The site posed a mixed chemical problem: a binder had to cover nonpolar side chains on a helix and its neighboring strands while accommodating acidic residues and a polar loop beside them. The target was a bifunctional hydroxymethylpyrimidine kinase/phosphomethylpyrimidine kinase from an unclassified Burkholderia, possibly just one domain of it, and the binder was a nanobody.

Target sequence: MPSNAPPIVLTFGLSDPTGGSGLQADLMTLASMGCHGVSVLTGYTVRDSAACDEVTGLDPDVVAAQARMLLEDMPVAAFKIGAATRAEVVSAIAEVVADYDGVPLVLAPDFTLDDEHVLDRKST

Starting nanobody: DVQLVESGGGLVQAGGSLGLSCAASGTISSKAIAGWYRQAPGKQREMVATSFTETKLAYADSAKGRFTISRDNAKNTVYLQMNSLKPEDTAVYYCNYLQRGSSGKAVDYWGQGTQVTVSS

Folding the sequences together gives this model.
């Protein structure tokens, strides 16, 4: 008997406290599409609608741990990776999702690997 | 220690096809993320296709349905098959690998690029 529960989508992203982008916007979009969004925090911002004062990235292993905890608990139907994700975090995500062959992955439309490593300060 | 060399670029008529390949000299993890990016004159580099694993593939909207990324981990080679080419696809195409080293820091590798020109 097919489930009538909404599909679970695991989304990785930065917290945007304004709700206009990032993890908060992704979760609201998923809900509007009839999905059950679950989230993995990759970092957070201190900002308002006009300016961003701080961006703090999480340890990639902590990002992976959040994801694995959810994946071991619930049947995730898809992964989504948000824009502006740090390279080390994207690599850690790739290591996690490699263990879940049957689960597709979707990138944000403007996804790019941040070659600046926005996260830990650009090395010079 | 790792160098990437793209090949397969060239001039092709609109509607045609072109296959790009990128060979890595050195050891690349089977869990490394491989990708193709492109940069047209006066534009920012943009993602075209990404291979998170051999089966978890993602495409830019402009590439969906026309381009296919694939990889052969035994040969350390990533491919981009481009079909139904349009003049808007004219750009320098770059391959990229991204992996974490033993210290946990990201290490990314870029090729020198290969020119693709699509004439109308």
């Amino acid at each position: 008997m097919p489930s009538n529960a909404p599909p679970i989508v695991l989304t990785f992203g930065l917290s945007d406290p304004t709700g206009g982008s990032g993890l908060q916007a992704d979760l609201m979009t998923l809900a509007s599409m009839g999905c059950h969004g679950v989230s993995v925090l990759t970092g957070y911002t201190v900002r308002d609608s006009a300016a961003c004062d701080e961006v703090t990235g999480l340890d990639p292993d902590v990002v992976a741990a959040q994801a694995r905890m959810l994946l071991e608990d619930m049947p995730v139907a898809a992964f989504k990776i948000g824009a502006a994700t740090r390279a080390e975090v994207v690599s850690a995500i790739a290591e996690v999702v490699a263990d879940y062959d049957g689960v597709p992955l979707v990138l944000a439309p403007d996804f790019t690997l941040d070659d600046e490593h926005v996260l830990d300060r650009k090395s010079t | 220690d790792v160098q990437l060399v793209e090949s397969g670029g060239g001039l092709v008529q609109a509607g045609g096809s072109l296959g790009l390949s990128c060979a890595a000299s050195g050891t690349i993890s089977s869990k490394a993320i491989a990708g193709w990016y492109r940069q047209a004159p006066g534009k920012q580099r943009e993602m075209v296709a990404t291979s998170f694993t051999e089966t978890k593939l993602a495409y830019a909207d402009s590439a969906k349905g026309r381009f296919t990324i694939s990889r052969d981990n035994a040969k350390n080679t990533v491919y981009l098959q481009m079909n139904s080419l349009k003049p808007e696809d004219t750009a320098v195409y770059y391959c990229n690998y991204l992996q974490r080293g033993s210290s946990g820091k990201a290490v990314d590798y870029w090729g020198q690029g290969t020119q693709v020109t699509v004439s109308s």

All structures were predicted, and every effect on binding came from computation rather than experiment. Numbering ran sequentially along each chain, not by an antibody scheme.

Initially, the binder's CDR1 lay against the helix, CDR2 reached the strands and loop, and Arg100 in CDR3 formed salt bridges with target Asp61 and Glu95. Each mutant was compared with its parent, the best design up to that point.

## Mutant 1: I33V, K56N

The substitutions were I33V and K56N, and the predicted hold on the target was about unchanged. In CDR2, Lys56 had packed against target Phe79, Val97 and Leu105 and hydrogen-bonded to the backbone of Tyr100, Asp101 and Val103. The shorter asparagine kept only the Val103 bond, while Val33 in CDR1 merely grazed the target. New contacts, including a hydrogen bond from binder Thr55 to target Asp101, may have compensated. The parent was kept.

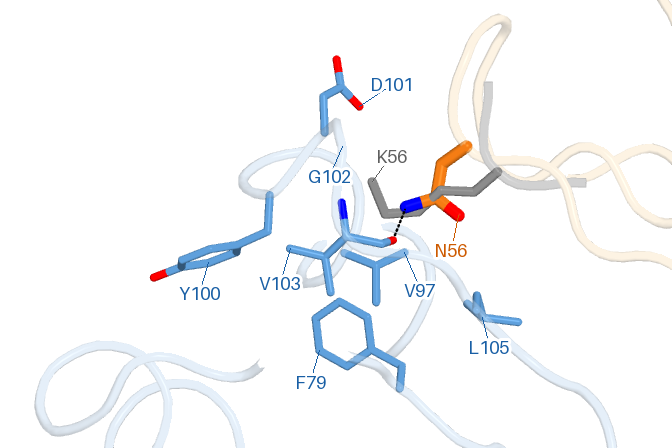
K56N near target Phe79, Val97 and Val103, with the old side chain gray, the new one orange and target residues blue. The close-ups each come from a single predicted structure, whose polar contacts are dashed; the text counts only contacts that most of the models share.

## Mutant 2: K56I

Once K56I was made, the binder was predicted to grip more loosely than the parent. Isoleucine's side chain cannot donate the hydrogen bonds that lysine had made to the target loop, a likely cause, though no reliable pose emerged.

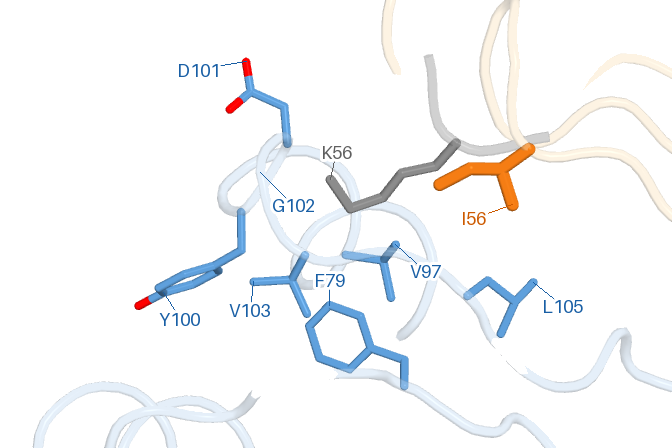
K56I beside target Tyr100, Asp101 and Val103.

## Mutant 3: K31D, L57M

With K31D and L57M, computed binding diminished. Lys31 in CDR1 had rested on target Glu95 and Ala98, whereas binder Leu57 had no steady contact. Aspartate may have been repelled by the acidic helix, but the pose was uncertain and neither substitution was tested alone.

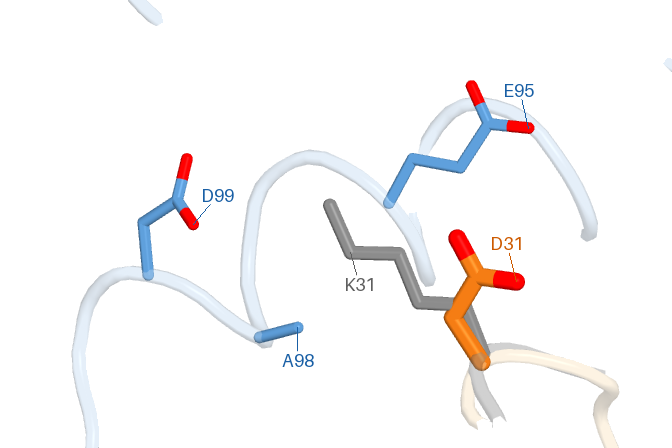
K31D, overlaid on the parent's pose, near target Glu95, Ala98 and Asp99.

## Mutant 4: I33G, F52V

Applied to the parent, I33G and F52V disfavored predicted binding. Binder Ile33 had covered target Val90 and Ala94, and Phe52 in CDR2 had covered Ala94, Leu105 and Leu107. The mutant could not be placed reliably, but shrinking both side chains probably left this nonpolar patch underfilled.

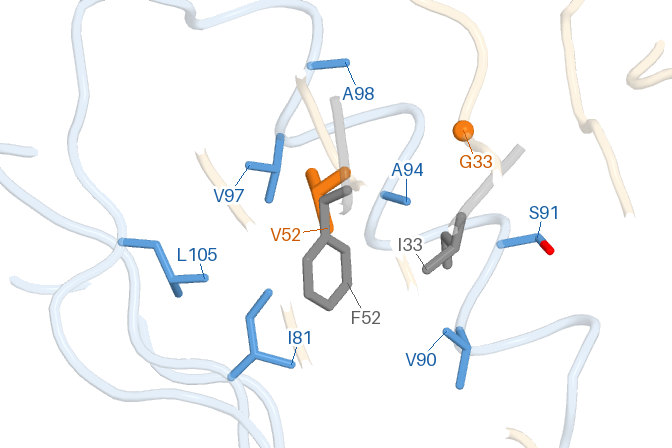
F52V and I33G facing target Val90, Ala94 and Leu105.

## Mutant 5: K31T

After K31T, predicted affinity was higher. Threonine kept the contact with target Glu95 and gave up Ala98, so the contacts alone did not explain the gain. A short side chain may cost less to immobilize than a flexible lysine. This mutant became the parent.

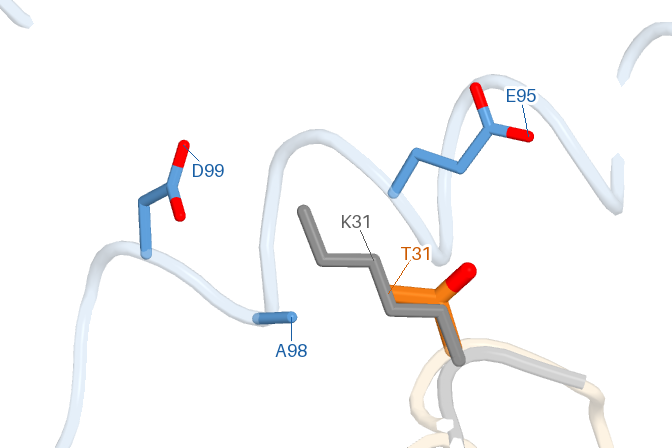
K31T beside target Glu95, Ala98 and Asp99.

## Mutant 6: K56R, R100L

The K56R and R100L mutant was predicted to bind far more weakly than the parent. Leucine could not replace binder Arg100's salt bridges to target Asp61 and Glu95, and arginine's broad tip may have fitted the target loop poorly. No dependable pose was available to check either idea.

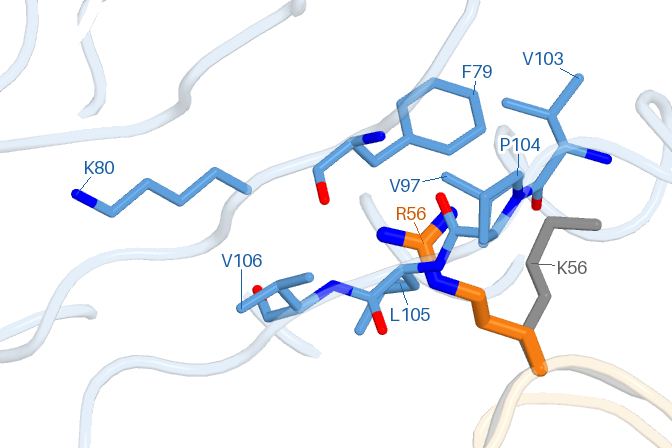
K56R, overlaid on the parent's pose, near target Phe79, Val103 and Leu105.

## Mutant 7: Q99N

The substitution was Q99N, and the modelled hold loosened. Gln99 in CDR3 had only brushed target Ser91, and the mutant's pose was unresolved, so the contacts offered no explanation.

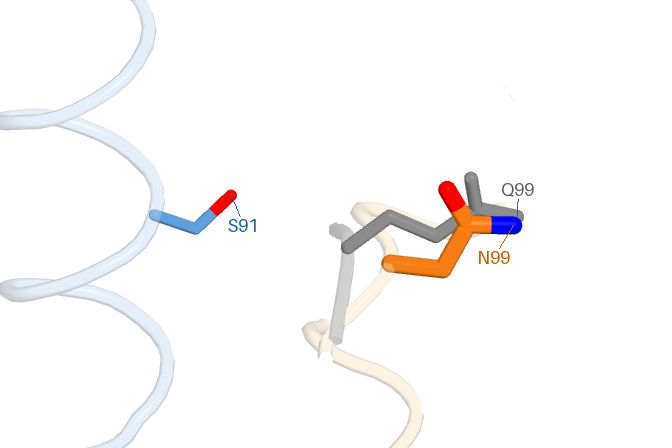
Q99N near target Ser91.

## Mutant 8: K56T, L98W

With K56T and L98W in place, the expected grip was far looser than the parent's. Leu98 in CDR3 had sat against target Ala87 and Leu113. Tryptophan may have crowded that spot, and threonine may have fallen short of the loop that binder Lys56 had reached, although placement was uncertain.

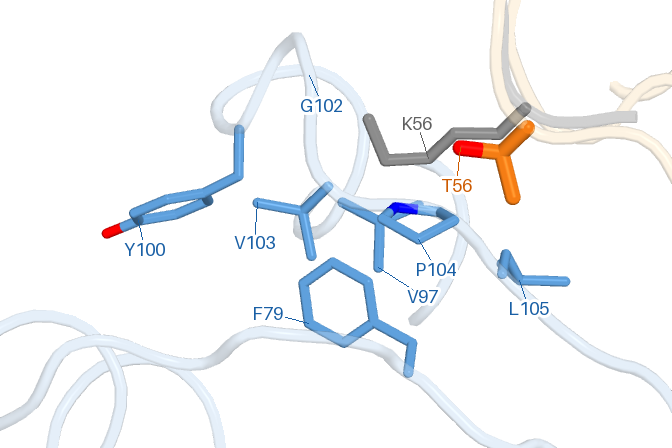
K56T, overlaid on the parent's pose, near target Val97, Tyr100 and Val103.

## Mutant 9: T55G, L98G

In the T55G and L98G mutant, predicted binding was greatly diminished. Glycines removed the hydroxyl that had bonded to target Asp101 and the leucine that had met target Ala87 and Leu113. They may also have made the binder's loops floppier; no trustworthy pose was found.

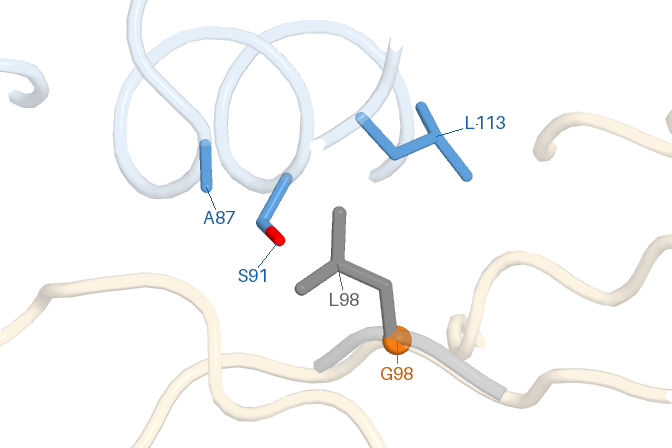
L98G, overlaid on the parent's pose, near target Ala87, Ser91 and Leu113.

## Mutant 10: F52Y, L98V

Together, F52Y and L98V strongly disfavored computed binding. The parent's Phe52 nestled among target Ile81, Val90, Ala94, Leu105, Leu107 and Phe111. Burying a tyrosine hydroxyl there was plausibly costly, as was shortening binder Leu98, but the mutant's geometry remained unclear.

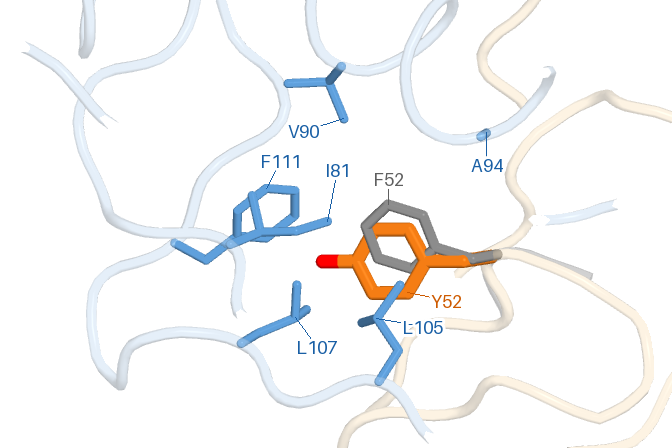
F52Y, overlaid on the parent's pose, among target Ile81, Leu105, Leu107 and Phe111.

## Mutant 11: F52L, G104K

After F52L and G104K, modelled affinity was lower. Leucine may have filled the nonpolar pocket less fully than phenylalanine. Gly104 in CDR3 had skimmed target Glu88, but without a firm pose, any pairing of the new lysine with that acid was unknown.

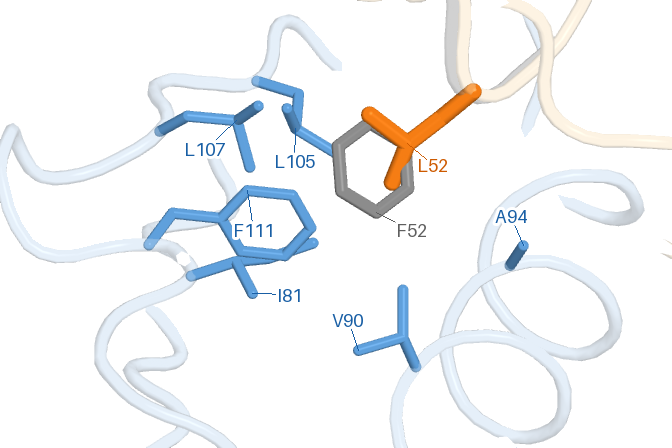
F52L among target Ile81, Val90, Leu107 and Phe111.

## Mutant 12: I33Y, T55N

Against the parent, the I33Y and T55N mutant was computed to bind more weakly. Tyrosine may have been too bulky beside target Val90 and Ala94, and asparagine may have missed threonine's hydrogen bond to target Asp101. The model was too uncertain to tell.

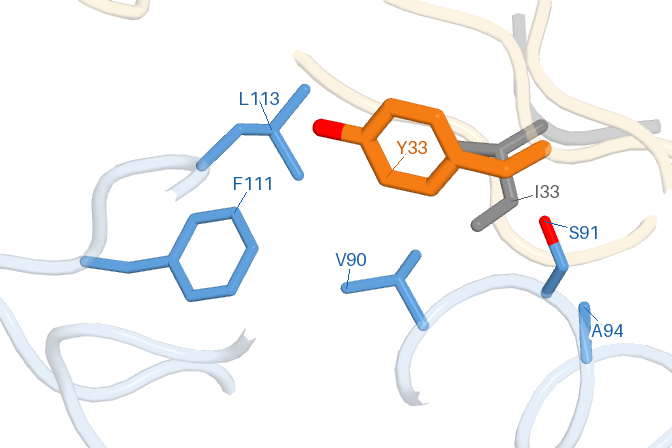
I33Y near target Val90, Ala94 and Leu113.

## Mutant 13: T50L, K105G

The substitutions were T50L and K105G, and the predicted hold tightened. Thr50 in CDR2 had packed against target Leu107, while leucine lightly touched both Leu107 and Phe111. Binder position 105 grazed target Glu88 before and after. Leucine may have suited its nonpolar surroundings better, but these faint contacts did not establish a cause. Both substitutions entered the parent.

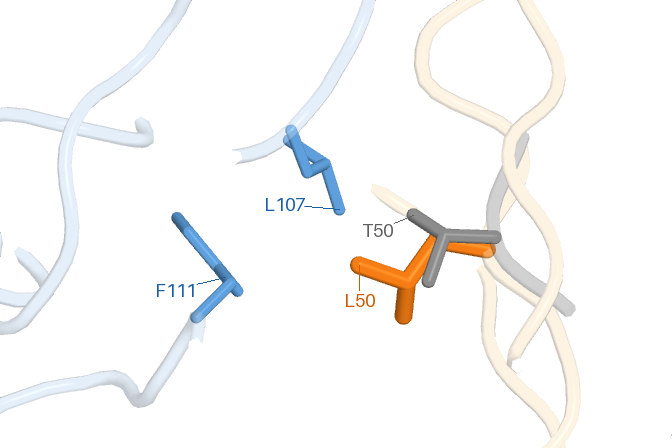
T50L beside target Leu107 and Phe111.

## Mutant 14: T31K, A106G

Once T31K and A106G were made, the computed grip was far looser. Lysine regained target Ala98 and even formed a salt bridge with Asp99, while glycine in CDR3 reduced alanine's packing against target Ala87 and Glu88 to a light touch. Either could have contributed, since threonine had already outperformed lysine in mutant 5.

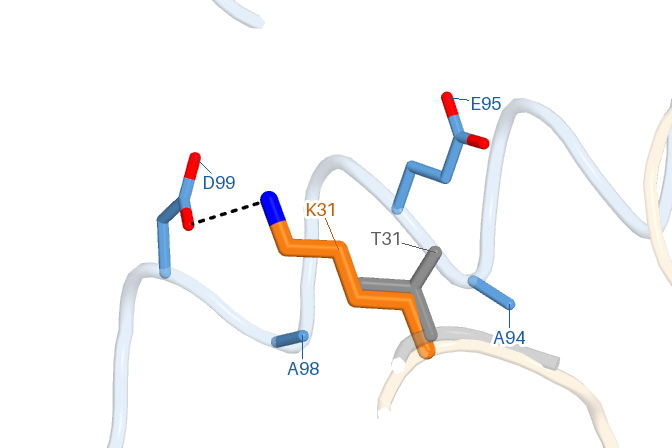
T31K beside target Glu95, Ala98 and Asp99.

## Mutant 15: L98V, R100Q

With L98V and R100Q, predicted binding fell sharply. Neutral glutamine could not reproduce arginine's salt bridges to target Asp61 and Glu95, and valine offered less reach toward target Ala87 and Leu113. Both were plausible causes, though no convincing pose emerged.

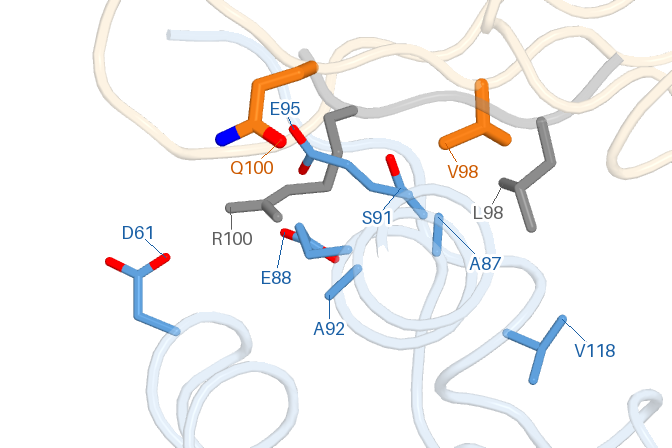
R100Q and L98V near target Asp61, Ala87 and Glu95.

## Mutant 16: L98F

Applied alone, L98F disfavored modelled binding. Phenylalanine met target Ala87 and Leu113 just as leucine had, so no lost partner explained the result. The flat, rigid ring may have matched this surface less well.

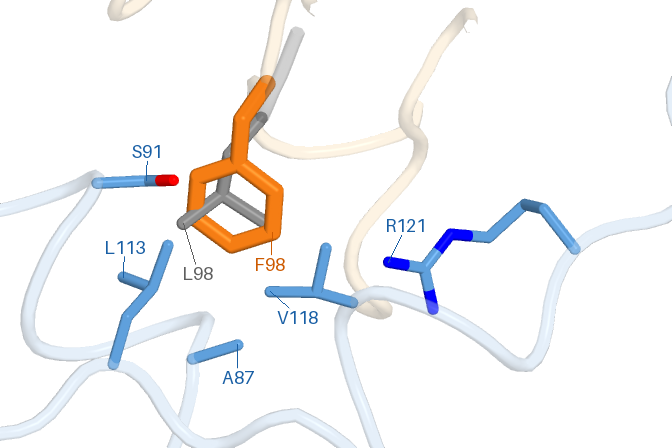
L98F near target Ala87, Leu113 and Val118.

## Mutant 17: I33V, K56Q

After I33V and K56Q, predicted affinity rose. Glutamine preserved lysine's hydrogen bonds to the backbone of target Val97, Tyr100 and Val103, trading packing against Phe79, Val103 and Leu105 for Asp101. Binder Val33 touched the helix only lightly, but binder Phe52, Thr55 and Leu98 gained contacts with target Val97, Asp101 and Val90, respectively.

Glutamine may have satisfied the backbone without burying a charge. Mutant 1 had paired I33V with asparagine for no gain, suggesting that length mattered, although its parent differed. Both substitutions were carried forward.

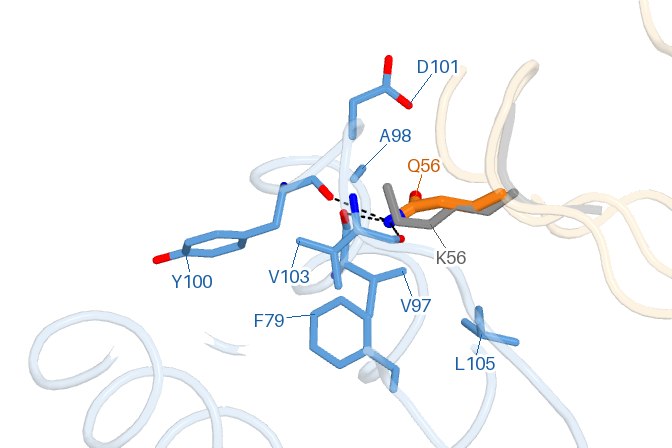
K56Q beside target Val97, Tyr100, Asp101 and Val103.

## Mutant 18: Q56K, V107T

The Q56K and V107T mutant was predicted to bind more weakly than the parent. Lysine kept the backbone hydrogen bonds, but threonine in CDR3 lost valine's contact with target Asp120. The pose shifted, and binder Phe52, Thr55 and Asp108 lost interactions with target Val97, Asp101 and Arg121, respectively. Neither substitution could be blamed alone, and the parent stood.

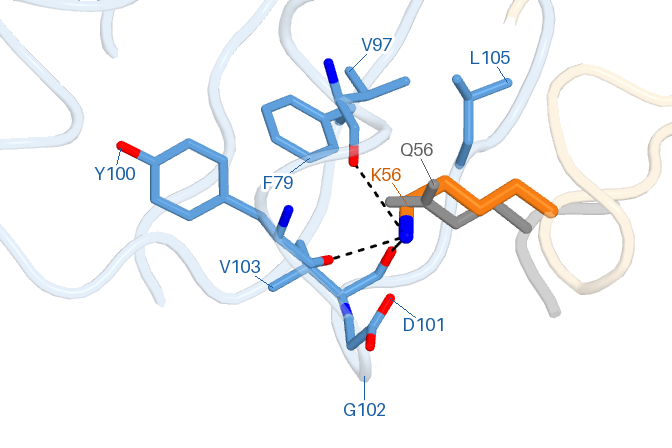
Q56K beside target Phe79, Val97, Tyr100 and Val103.

## The resulting design

Mutant 17 was the best overall, carrying K31T, I33V, T50L, K56Q and K105G. Its predicted binding was far better than the starting nanobody's, with moderate confidence in the modelled interface.

Final nanobody: DVQLVESGGGLVQAGGSLGLSCAASGTISSTAVAGWYRQAPGKQREMVALSFTETQLAYADSAKGRFTISRDNAKNTVYLQMNSLKPEDTAVYYCNYLQRGSSGGAVDYWGQGTQVTVSS

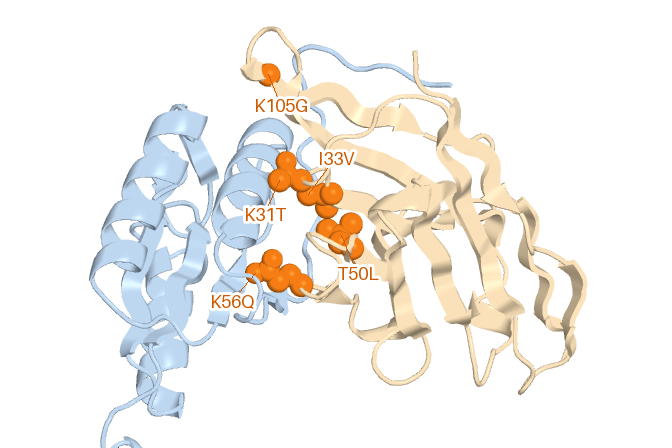
The whole final complex, with the target pale blue, the binder pale orange and side chains that differ from the start as orange spheres.

## What the predictions favored

The predictions favored a nonpolar CDR2 center with polar edges. Binder Phe52 filled the space between the target's helix and strands, with Leu50 alongside. At the target loop, the best design used Thr55 to bond with target Asp101 and a long, neutral donor, Gln56, to reach the backbone. In CDR1, threonine was preferred to lysine at position 31, and a medium aliphatic side chain, valine or isoleucine, suited position 33.

In CDR3, the favored pattern was leucine at 98, a positive arginine at 100 facing target Asp61, and small nonpolar side chains at 106 and 107. Binder Asp108 also paired with target Arg121, and framework Trp110 bonded through its backbone to target Thr124, though neither position was varied.

The predictions argued against isoleucine at binder position 56, phenylalanine at 98 and asparagine at 99, each tested alone. Paired substitutions gave less direct warnings against replacing Phe52, shrinking Leu98 or Ala106, neutralizing Arg100, or placing an acid at position 31 beside the target's acidic helix.